The target is a DUF1398 domain-containing protein from Streptococcus gallinaceus, or possibly one domain of it. Its binding site is built from helices, the loops beside them and several strands, and combines hydrophobic side chains with a polar rim. The binder is a nanobody of 126 residues, numbered sequentially along the chain rather than by an antibody convention.

Target sequence: MFTLEAIQAAHAQFTGPDFLKLIQEFKKMGMKTNTVDIESELVSYAIADEVLQTEGLKVRGSVANVANQTAAQVDLARHQEGQTDFQTFCDDMAAAGIYKWVIDLEKMTCTYYDKANQPVIAEVIPGGE

Starting nanobody: QVQLVESGGGLVQPGGSLRLSCAASGSDFIFNILGWYRQAPGKQRELVAHIGPYGRTKYADSVKGRFTISRDNAKNTVYLQMNSLKPEDTAVYYCNERAGGWPIYYPDDDGGYSSWGQGTQVTVSS

Backbone model:
């Protein structure tokens, strides 16, 4: 059932090492995308014609107006390697000029956008099946 | 209950080789970052090498070219091949498994998941 309570329960049940199980639970709800927007401070969970939004994380600075792809790539790798928590990751993305990223649950991709809505980084999420 | 069991440590002469193994159970091994850390007496624990779910590796500068980390997902095992060993490599070596950083907001996330083995002694001495 697609509700904020069900989304929060999935997050509580499927923590870091269970990321792909979390993604499968979201797919079971019919979720198409998950978006983190650090400029608006909102997280969006979208199915076909419905979007649920929750409060997201407030970054400590502002989102830079011009993307720095090299910095974004370095900071993304650091986060993927477990070297930064989510707050630091979001602060790093903002400083690199990334304001949102969209996980496409059908394609199993994540795309990171600058403030002009141009994709700066696009990646495939590993281990899906 | 996640458990990590290291093996393969021992006493070896300078220039020798050892292969450490770490068998994991109780986790979704394929999706995690596996690592080797070491701690010499009186020093802080330091990263030696890690390998992520994408296969990306990272090495401490002091071991580059001499050590190789690898993973066998079918056996839930991570390895550290240590060649050209030096006395300064003497330490207890610890296996670590931790969650990678994913681009999903976790409202109740209180930090990274991490699990450690009990350690295996490596001694490099004449």
């Amino acid at each position: 059932m697609f509700t904020l309570e069900a989304i929060q329960a999935a997050h509580a049940q499927f923590t870091g090492p269970d990321f792909l199980k979390l993604i499968q639970e979201f797919k079971k709800m019919g979720m198409k995308t998950n978006t983190v927007d650090i400029e608006s401070e909102l997280v969006s969970y979208a199915i076909a014609d419905e979007v649920l939004q929750t409060e997201g994380l407030k970054v400590r600075g502002s989102v830079a107006n011009v993307a720095n792809q090299t910095a974004a790539q370095v900071d993304l790798a650091r986060h993927q390697e477990g070297q930064t928590d989510f707050q630091t990751f979001c602060d790093d993305m903002a400083a690199a000029g990334i304001y949102k990223w969209v996980i496409d649950l059908e394609k199993m991709t994540c795309t990171y956008y600058d403030k002009a809505n141009q994709p700066v980084i696009a990646e495939v999420i590993p281990g899906g099946e | 209950q996640v458990q990590l069991v290291e093996s393969g440590g021992g006493l070896v002469q300078p220039g020798g080789s050892l292969r450490l193994s770490c068998a994991a159970s109780g986790s979704d091994f394929i999706f995690n970052i596996l690592g080797w850390y070491r701690q010499a007496p009186g020093k802080q624990r330091e990263l030696v090498a890690h390998i992520g779910p994408y296969g990306r590796t990272k090495y401490a500068d002091s071991v580059k070219g001499r050590f190789t980390i690898s993973r066998d997902n079918a056996k839930n095992t991570v390895y550290l091949q240590m060649n050209s060993l030096k006395p300064e490599d003497t330490a207890v070596y610890y296996c670590n498994e931790r969650a990678g950083g994913w681009p999903i907001y976790y409202p109740d996330d209180d930090g990274g998941y991490s699990s450690w083995g009990q350690g295996t002694q490596v001694t490099v001495s004449s």

All structures and effects on binding described here are computed, not measured.

In the starting model, the nanobody's long CDR3 loop reaches hydrophobic target residues, including Phe19, Leu22 and Phe86. CDR1 lies near the target's Leu20 and Lys21, and CDR2 near its Glu81 and Pro126. Each mutant is made from the running best, initially the starting nanobody, and compared with it. Changed residues always belong to the binder.

The first mutant has threonine in place of Pro107, in CDR3, and the predicted effect is neutral. Proline rests against the target's His11, whereas threonine finds no lasting partner. That contact appears dispensable, and the starting design remains the running best.

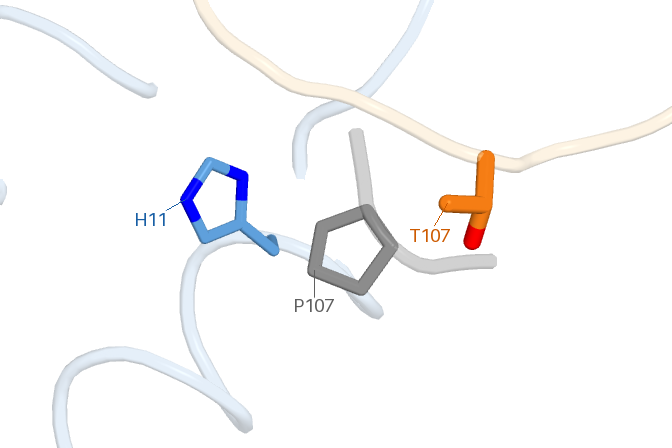
Threonine in place of Pro107 near His11, with the old side chain gray, the new one orange and target residues blue. Each close-up shows one of several predicted models, with close polar atoms joined by dashes; the discussion ignores those that don't recur across predictions.

With aspartate in place of Gly101, in CDR3, the nanobody is predicted to bind worse. The glycine backbone hydrogen-bonds to the backbone of the target's His79 and Gln80, while the mutant cannot be placed reliably on the target. So close an approach probably leaves little room for a side chain, particularly a charged one. Glycine stays.

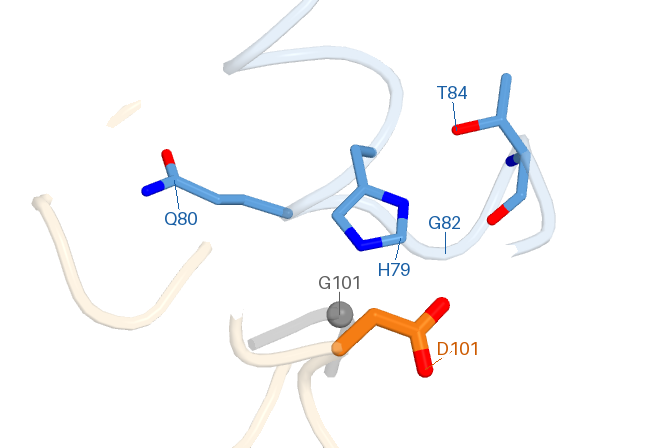
Aspartate in place of Gly101, with the target's His79, Gln80, Gly82 and Thr84.

Histidine in place of Tyr113, late in CDR3, leaves predicted binding about the same. Either ring lies against the target's Pro17, although the binder's Ala99 loses its contact with that proline. The smaller ring seems to serve about as well, and the running best is unchanged.

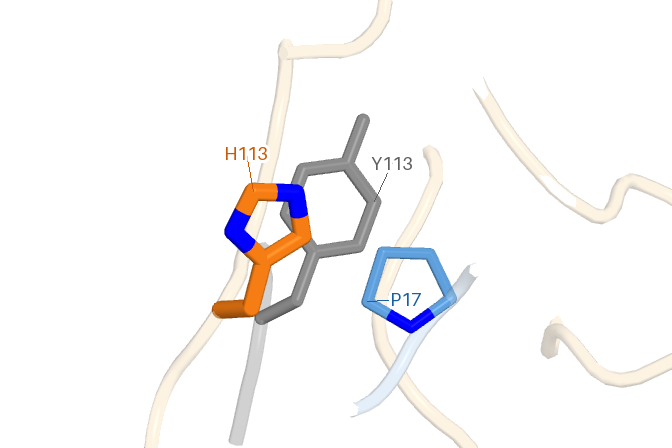
Histidine in place of Tyr113, with the target's Pro17.

Phenylalanine in place of Pro107 is neither favored nor disfavored by the calculation. The larger ring keeps the contact with the target's His11 and also reaches Ile7, Gln8 and Thr54. Elsewhere, the binder's Asp28 and Arg56 gain hydrogen bonds, while its Ile104 leaves the target's Leu22. A broader contact is thus not necessarily a better one, and proline is retained.

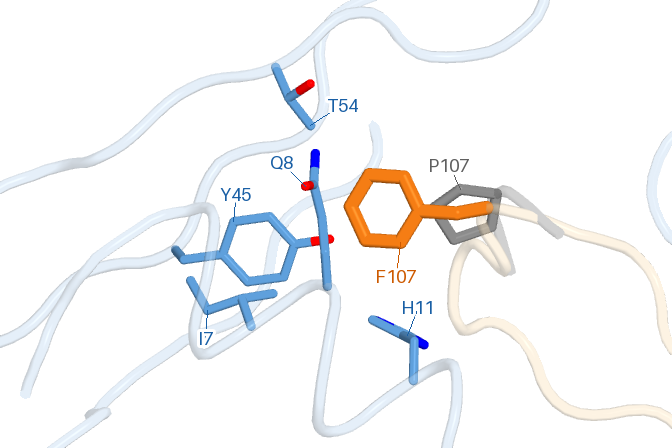
Phenylalanine in place of Pro107, with the target's Ile7, Gln8, His11, Tyr45 and Thr54.

The mutant with glutamine in place of Ala99, in CDR3, is a better predicted binder. Alanine touches the target's Pro17; the longer glutamine lies against neighboring Gly16. The binder's Tyr113 also reaches Gly16, its Asp28 reaches Pro17, and its Arg56 hydrogen-bonds to the target's Gln80. Glutamine may fill the space beside the Gly16–Pro17 loop more fully than a methyl group can. This becomes the running best.

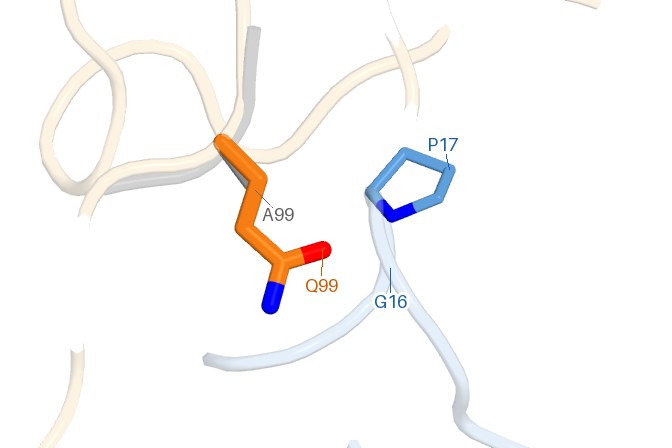
Glutamine in place of Ala99, with the target's Gly16 and Pro17.

For leucine in place of Tyr106, in CDR3, the predicted effect is positive. In the running best, tyrosine contacts the target's His11 and Leu22; leucine keeps only His11. Meanwhile the binder's Trp102 gains Thr15 and Asp18 as partners, Ile30 replaces Phe31 against the target's Leu20, and Pro103 loses the target's Cys110. A smaller hydrophobic residue may let CDR3 settle differently, though its own contacts do not explain the gain. Leucine is carried forward.

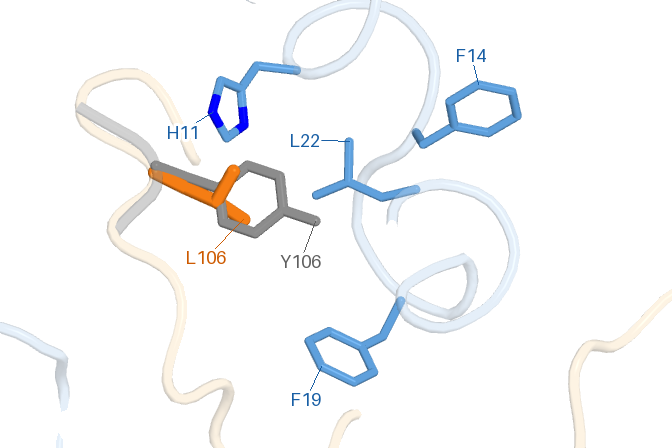
Leucine in place of Tyr106, with the target's His11, Phe14, Phe19 and Leu22.

Valine in place of the adjacent Tyr105 is strongly disfavored by the calculation. Tyrosine spans the target's Val43, Gly56, Leu57 and Phe86, and with valine the model finds no dependable arrangement of the complex. Valine is hydrophobic too, but presumably too short to cover this patch. Tyrosine is kept.

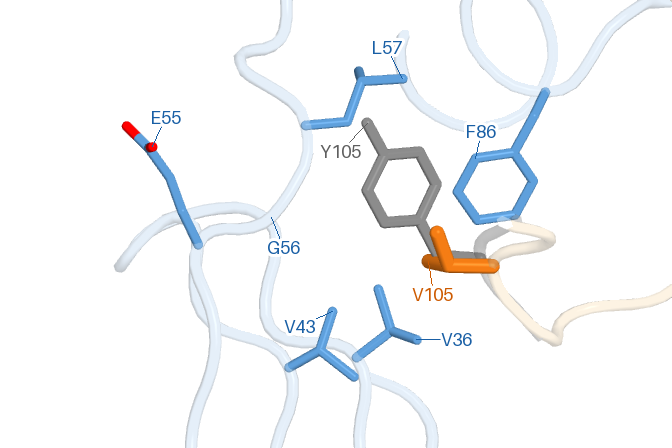
Valine in place of Tyr105, with the target's Val36, Val43, Glu55, Gly56, Leu57 and Phe86.

With asparagine in place of Asp108, in CDR3, the nanobody is predicted to bind better. Aspartate has no persistent target contact, and asparagine only grazes His11, Ala12 and Thr15. Other contacts shift both ways: the binder's Asp28 gains a backbone hydrogen bond to the target's Pro17, for example, while Gln99 leaves Gly16. The amide has nearly the same shape as the carboxylate, so the benefit may come from removing a charge or adding a hydrogen-bond donor. The mutant becomes the running best.

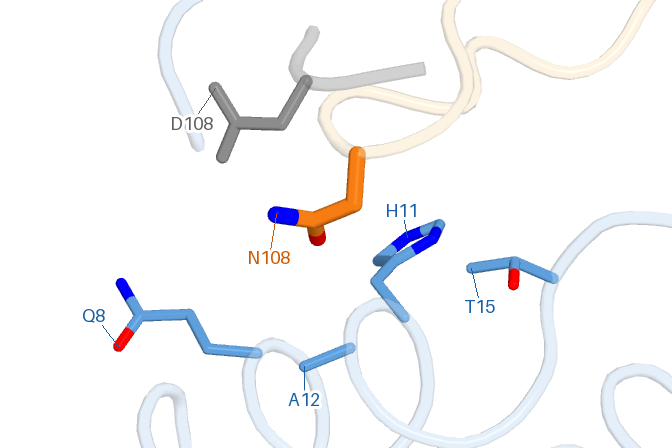
Asparagine in place of Asp108, with the target's Gln8, His11, Ala12 and Thr15.

Histidine in place of Phe31, in CDR1, gives a poorer predicted binder. Phenylalanine touches the target's Phe19 and Leu20. Histidine keeps Leu20 and hydrogen-bonds to the backbone of Pro126, but loses Phe19, and the binder's Asp28 loses its hydrogen bond to the Phe19 backbone. A polar ring probably suits these hydrophobic neighbors poorly, despite its new bond. The change is dropped.

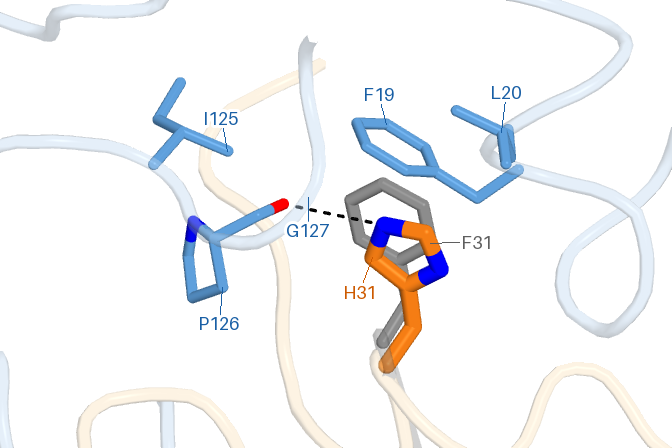
Histidine in place of Phe31, with the target's Phe19, Leu20, Ile125, Pro126 and Gly127.

Phenylalanine in place of Asn32, also in CDR1, is favored by the calculation. Asparagine has no regular partner on the target, whereas the new ring lies against Pro17. The binder's Val2 and Asp28 give up their contacts with that proline, while Gln99 regains the target's Gly16 and Asp109 reaches Thr15. Aromatic faces associate well with proline rings, a plausible source of the gain. Phe32 joins the running best.

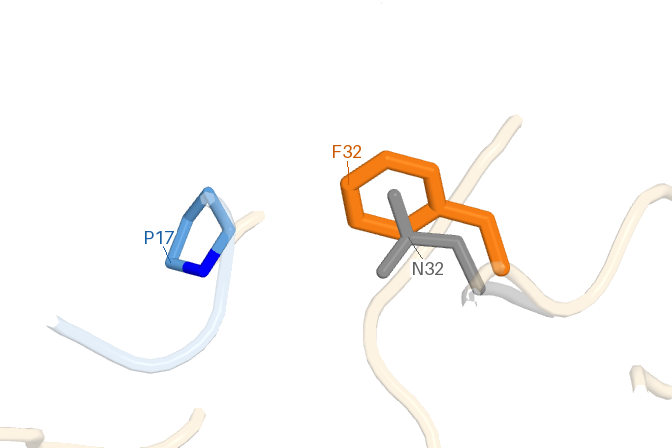
Phenylalanine in place of Asn32, with the target's Pro17.

The mutant with tyrosine in place of Pro53, in CDR2, is predicted to bind far worse. Both residues touch the target's Pro126, but CDR3 contacts shift: Pro103 and Ile104 lose the target's Ile103, and Tyr105 loses Val43, while Ile104 and Leu106 gain contacts around His11, Thr15 and Gly16. Added bulk, or the loss of proline's rigidity, may alter how the whole nanobody sits. Proline remains.

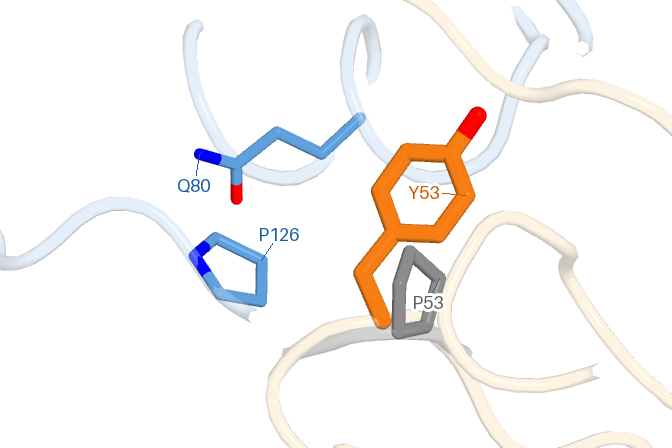
Tyrosine in place of Pro53, with the target's Gln80 and Pro126.

The next mutant combines valine in place of Phe31 with threonine in place of Asp110, in CDR3, and the predicted effect is positive. Valine retains the target's Leu20 and exchanges Phe19 for Pro17. Neither residue at position 110 makes a sustained target contact. The binder's Ile30 reaches Leu20, Tyr54 reaches Glu123 and Trp102 hydrogen-bonds to the Gly16 backbone, although Gln99, Pro103 and Tyr105 lose some contact. This comparison alone cannot divide the credit, and both changes enter the running best.

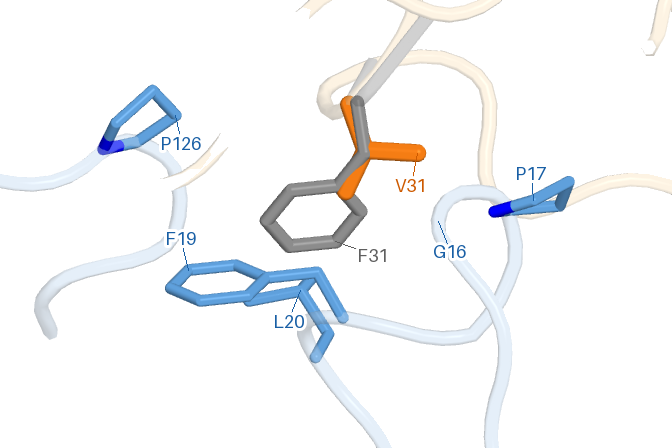
Valine in place of Phe31, with the target's Gly16, Pro17, Phe19, Leu20 and Pro126.

Tyrosine in place of Arg98, near the start of CDR3, makes a much poorer predicted binder. Arginine hydrogen-bonds to the backbone of the target's Glu81, which tyrosine merely brushes. The binder's Ile30 also leaves Leu20, and Asn108 loses a hydrogen bond to the target's Ala12 backbone. A long, flexible, positively charged donor seems better suited to this acidic spot than a rigid ring. Arginine is retained.

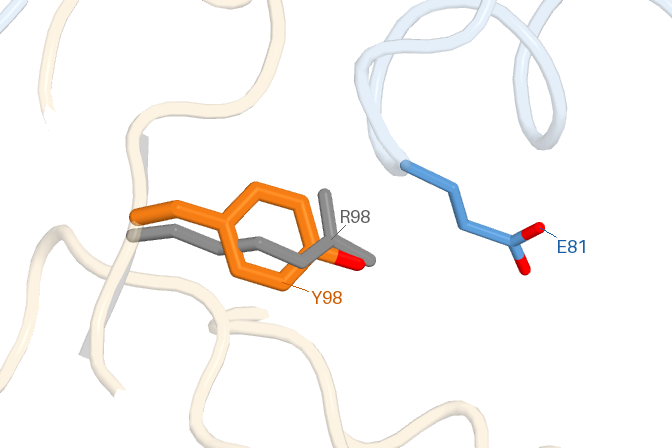
Tyrosine in place of Arg98, with the target's Glu81.

For glycine in place of Pro53, the predicted effect is negative. Proline sits against the target's Pro126, but glycine hardly reaches it, and in CDR1 Ile30 loses the target's Leu20 and Val31 loses Pro17. Since a larger and a smaller replacement are both disfavored, proline probably supplies a suitable size and a restrained backbone. The running best stands.

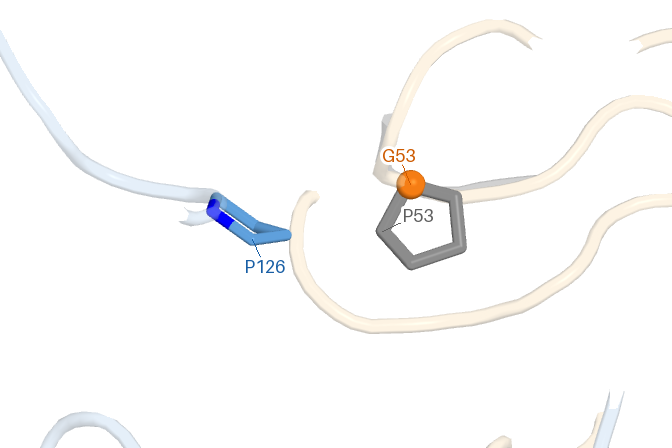
Glycine in place of Pro53, with the target's Pro126.

Alanine in place of Gln99 restores the starting residue and is strongly disfavored by the calculation. In this background both residues touch the target's Pro17, so that contact does not explain the difference. Despite new contacts by the binder's Ile30 and Leu106, Val31 loses Pro17, Trp102 loses contact with Gly16, and Asn108 loses its bond to Ala12. Glutamine, now preferred in two backgrounds, may help to position its neighbors, and it stays.

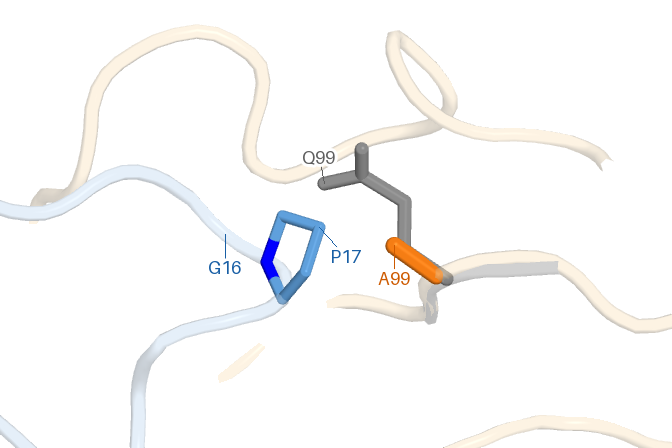
Alanine in place of Gln99, with the target's Gly16 and Pro17.

With tyrosine in place of Gly100, in CDR3, the nanobody is predicted to bind much worse. Glycine skims the target from His79 to Gly82. Tyrosine lies against Gln80 and hydrogen-bonds to it, and other new contacts appear, but CDR1 loses the salt bridge from Asp28 to the target's Lys21, along with the Ile30–Leu20 and Val31–Pro17 contacts. The ring may act as a wedge where a close approach is needed. Glycine is kept.

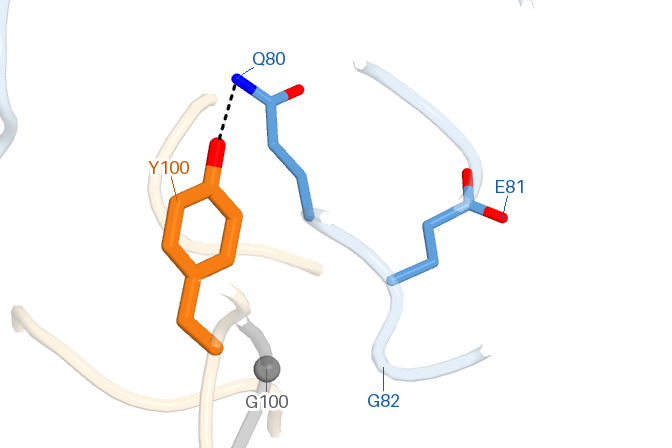
Tyrosine in place of Gly100, with the target's Gln80, Glu81 and Gly82.

Isoleucine in place of Pro103 together with alanine in place of Ile104, both in CDR3, has a strongly negative predicted effect. The new isoleucine keeps the target's Cys110 and reaches its Phe89, Ile103 and Tyr112, but lacks proline's contact and backbone hydrogen bond with Trp101. Alanine keeps the target's Phe19 while losing its Leu22 and Ile103. The binder's Gly101 and Trp102 also lose hydrogen bonds to the target backbone. Altered loop shape and poorer hydrophobic filling are both plausible causes, and neither change can be blamed alone. Both are discarded.

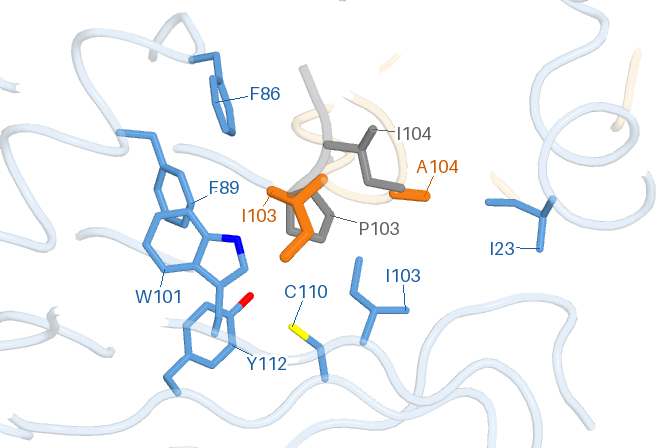
Isoleucine in place of Pro103 and alanine in place of Ile104, with the target's Ile23, Phe86, Phe89, Trp101, Ile103, Cys110 and Tyr112.

Phenylalanine in place of Val31, with Thr110 retained, gives a far poorer predicted binder. Valine touches the target's Pro17 and Leu20, phenylalanine only Leu20. Although the binder's Arg56 gains a salt bridge to Glu123, Ile30 loses Leu20, Trp102 loses contact with Gly16 and Asp109 loses Thr15. This isolates valine's contribution in the present background and suggests that a compact hydrophobic group fits better than a ring. Valine stays, and the value of Thr110 remains unknown.

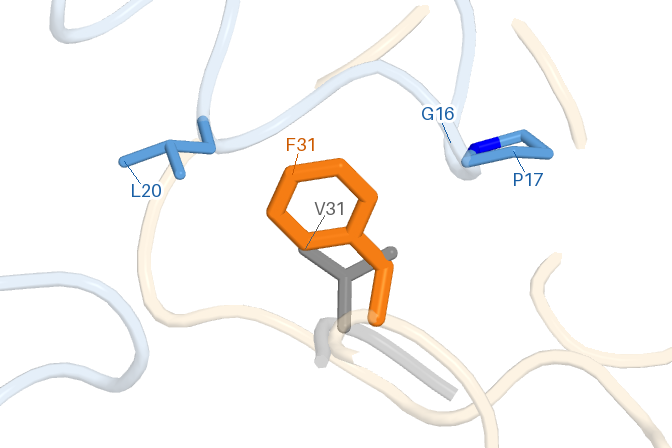
Phenylalanine in place of Val31, with the target's Gly16, Pro17 and Leu20.

The best design overall carries Val31, Phe32, Gln99, Leu106, Asn108 and Thr110. It is predicted to bind far better than the starting nanobody, and its interface is modelled with confidence.

Final nanobody: QVQLVESGGGLVQPGGSLRLSCAASGSDFIVFILGWYRQAPGKQRELVAHIGPYGRTKYADSVKGRFTISRDNAKNTVYLQMNSLKPEDTAVYYCNERQGGWPIYLPNDTGGYSSWGQGTQVTVSS

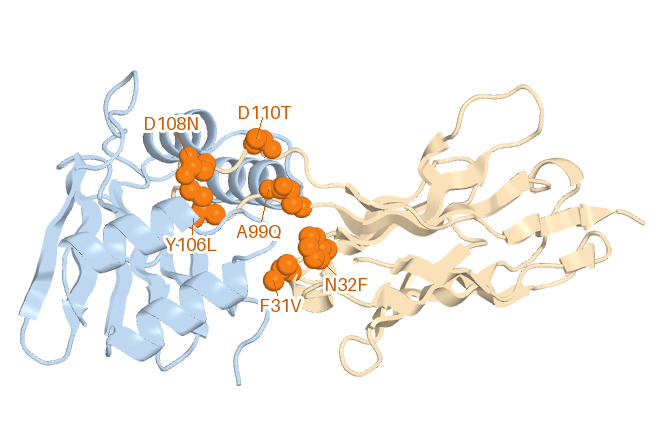
The final complex, with the target pale blue, the binder pale orange and the side chains that differ from the start as orange spheres.

The predictions favor a binder whose CDR3 covers the target's hydrophobic surface, with a large aromatic residue at 105 beside the target's Phe86. They favor the Pro103–Ile104 pair, tested only together, against the target's Trp101, Cys110, Phe19, Leu22 and Ile103. Along the target's His79 to Gly82, they favor glycines at binder positions 100 and 101, with Arg98 donating a hydrogen bond to the Glu81 backbone. The binder's Trp102 and the salt bridges from Asp28 to Lys21 and from Arg56 and Lys58 to Glu81 also appear in the final model, but are not tested directly.

Around the target's Pro17 and Leu20, the calculation prefers a compact hydrophobic residue at binder position 31, an aromatic ring at 32 and glutamine at 99. Near the target's His11 to Thr15, it prefers leucine at 106 and neutral asparagine at 108, and against Pro126 it prefers proline at 53. Positions 107 and 113 tolerate the replacements tried. The changes to avoid, by these predictions, are added bulk or charge at the two glycines, shortening of Tyr105 or Gln99, a ring at 31 or 98, and loss of Pro53. A new hydrogen bond or a wider contact does not by itself improve predicted binding, especially when contacts elsewhere are given up.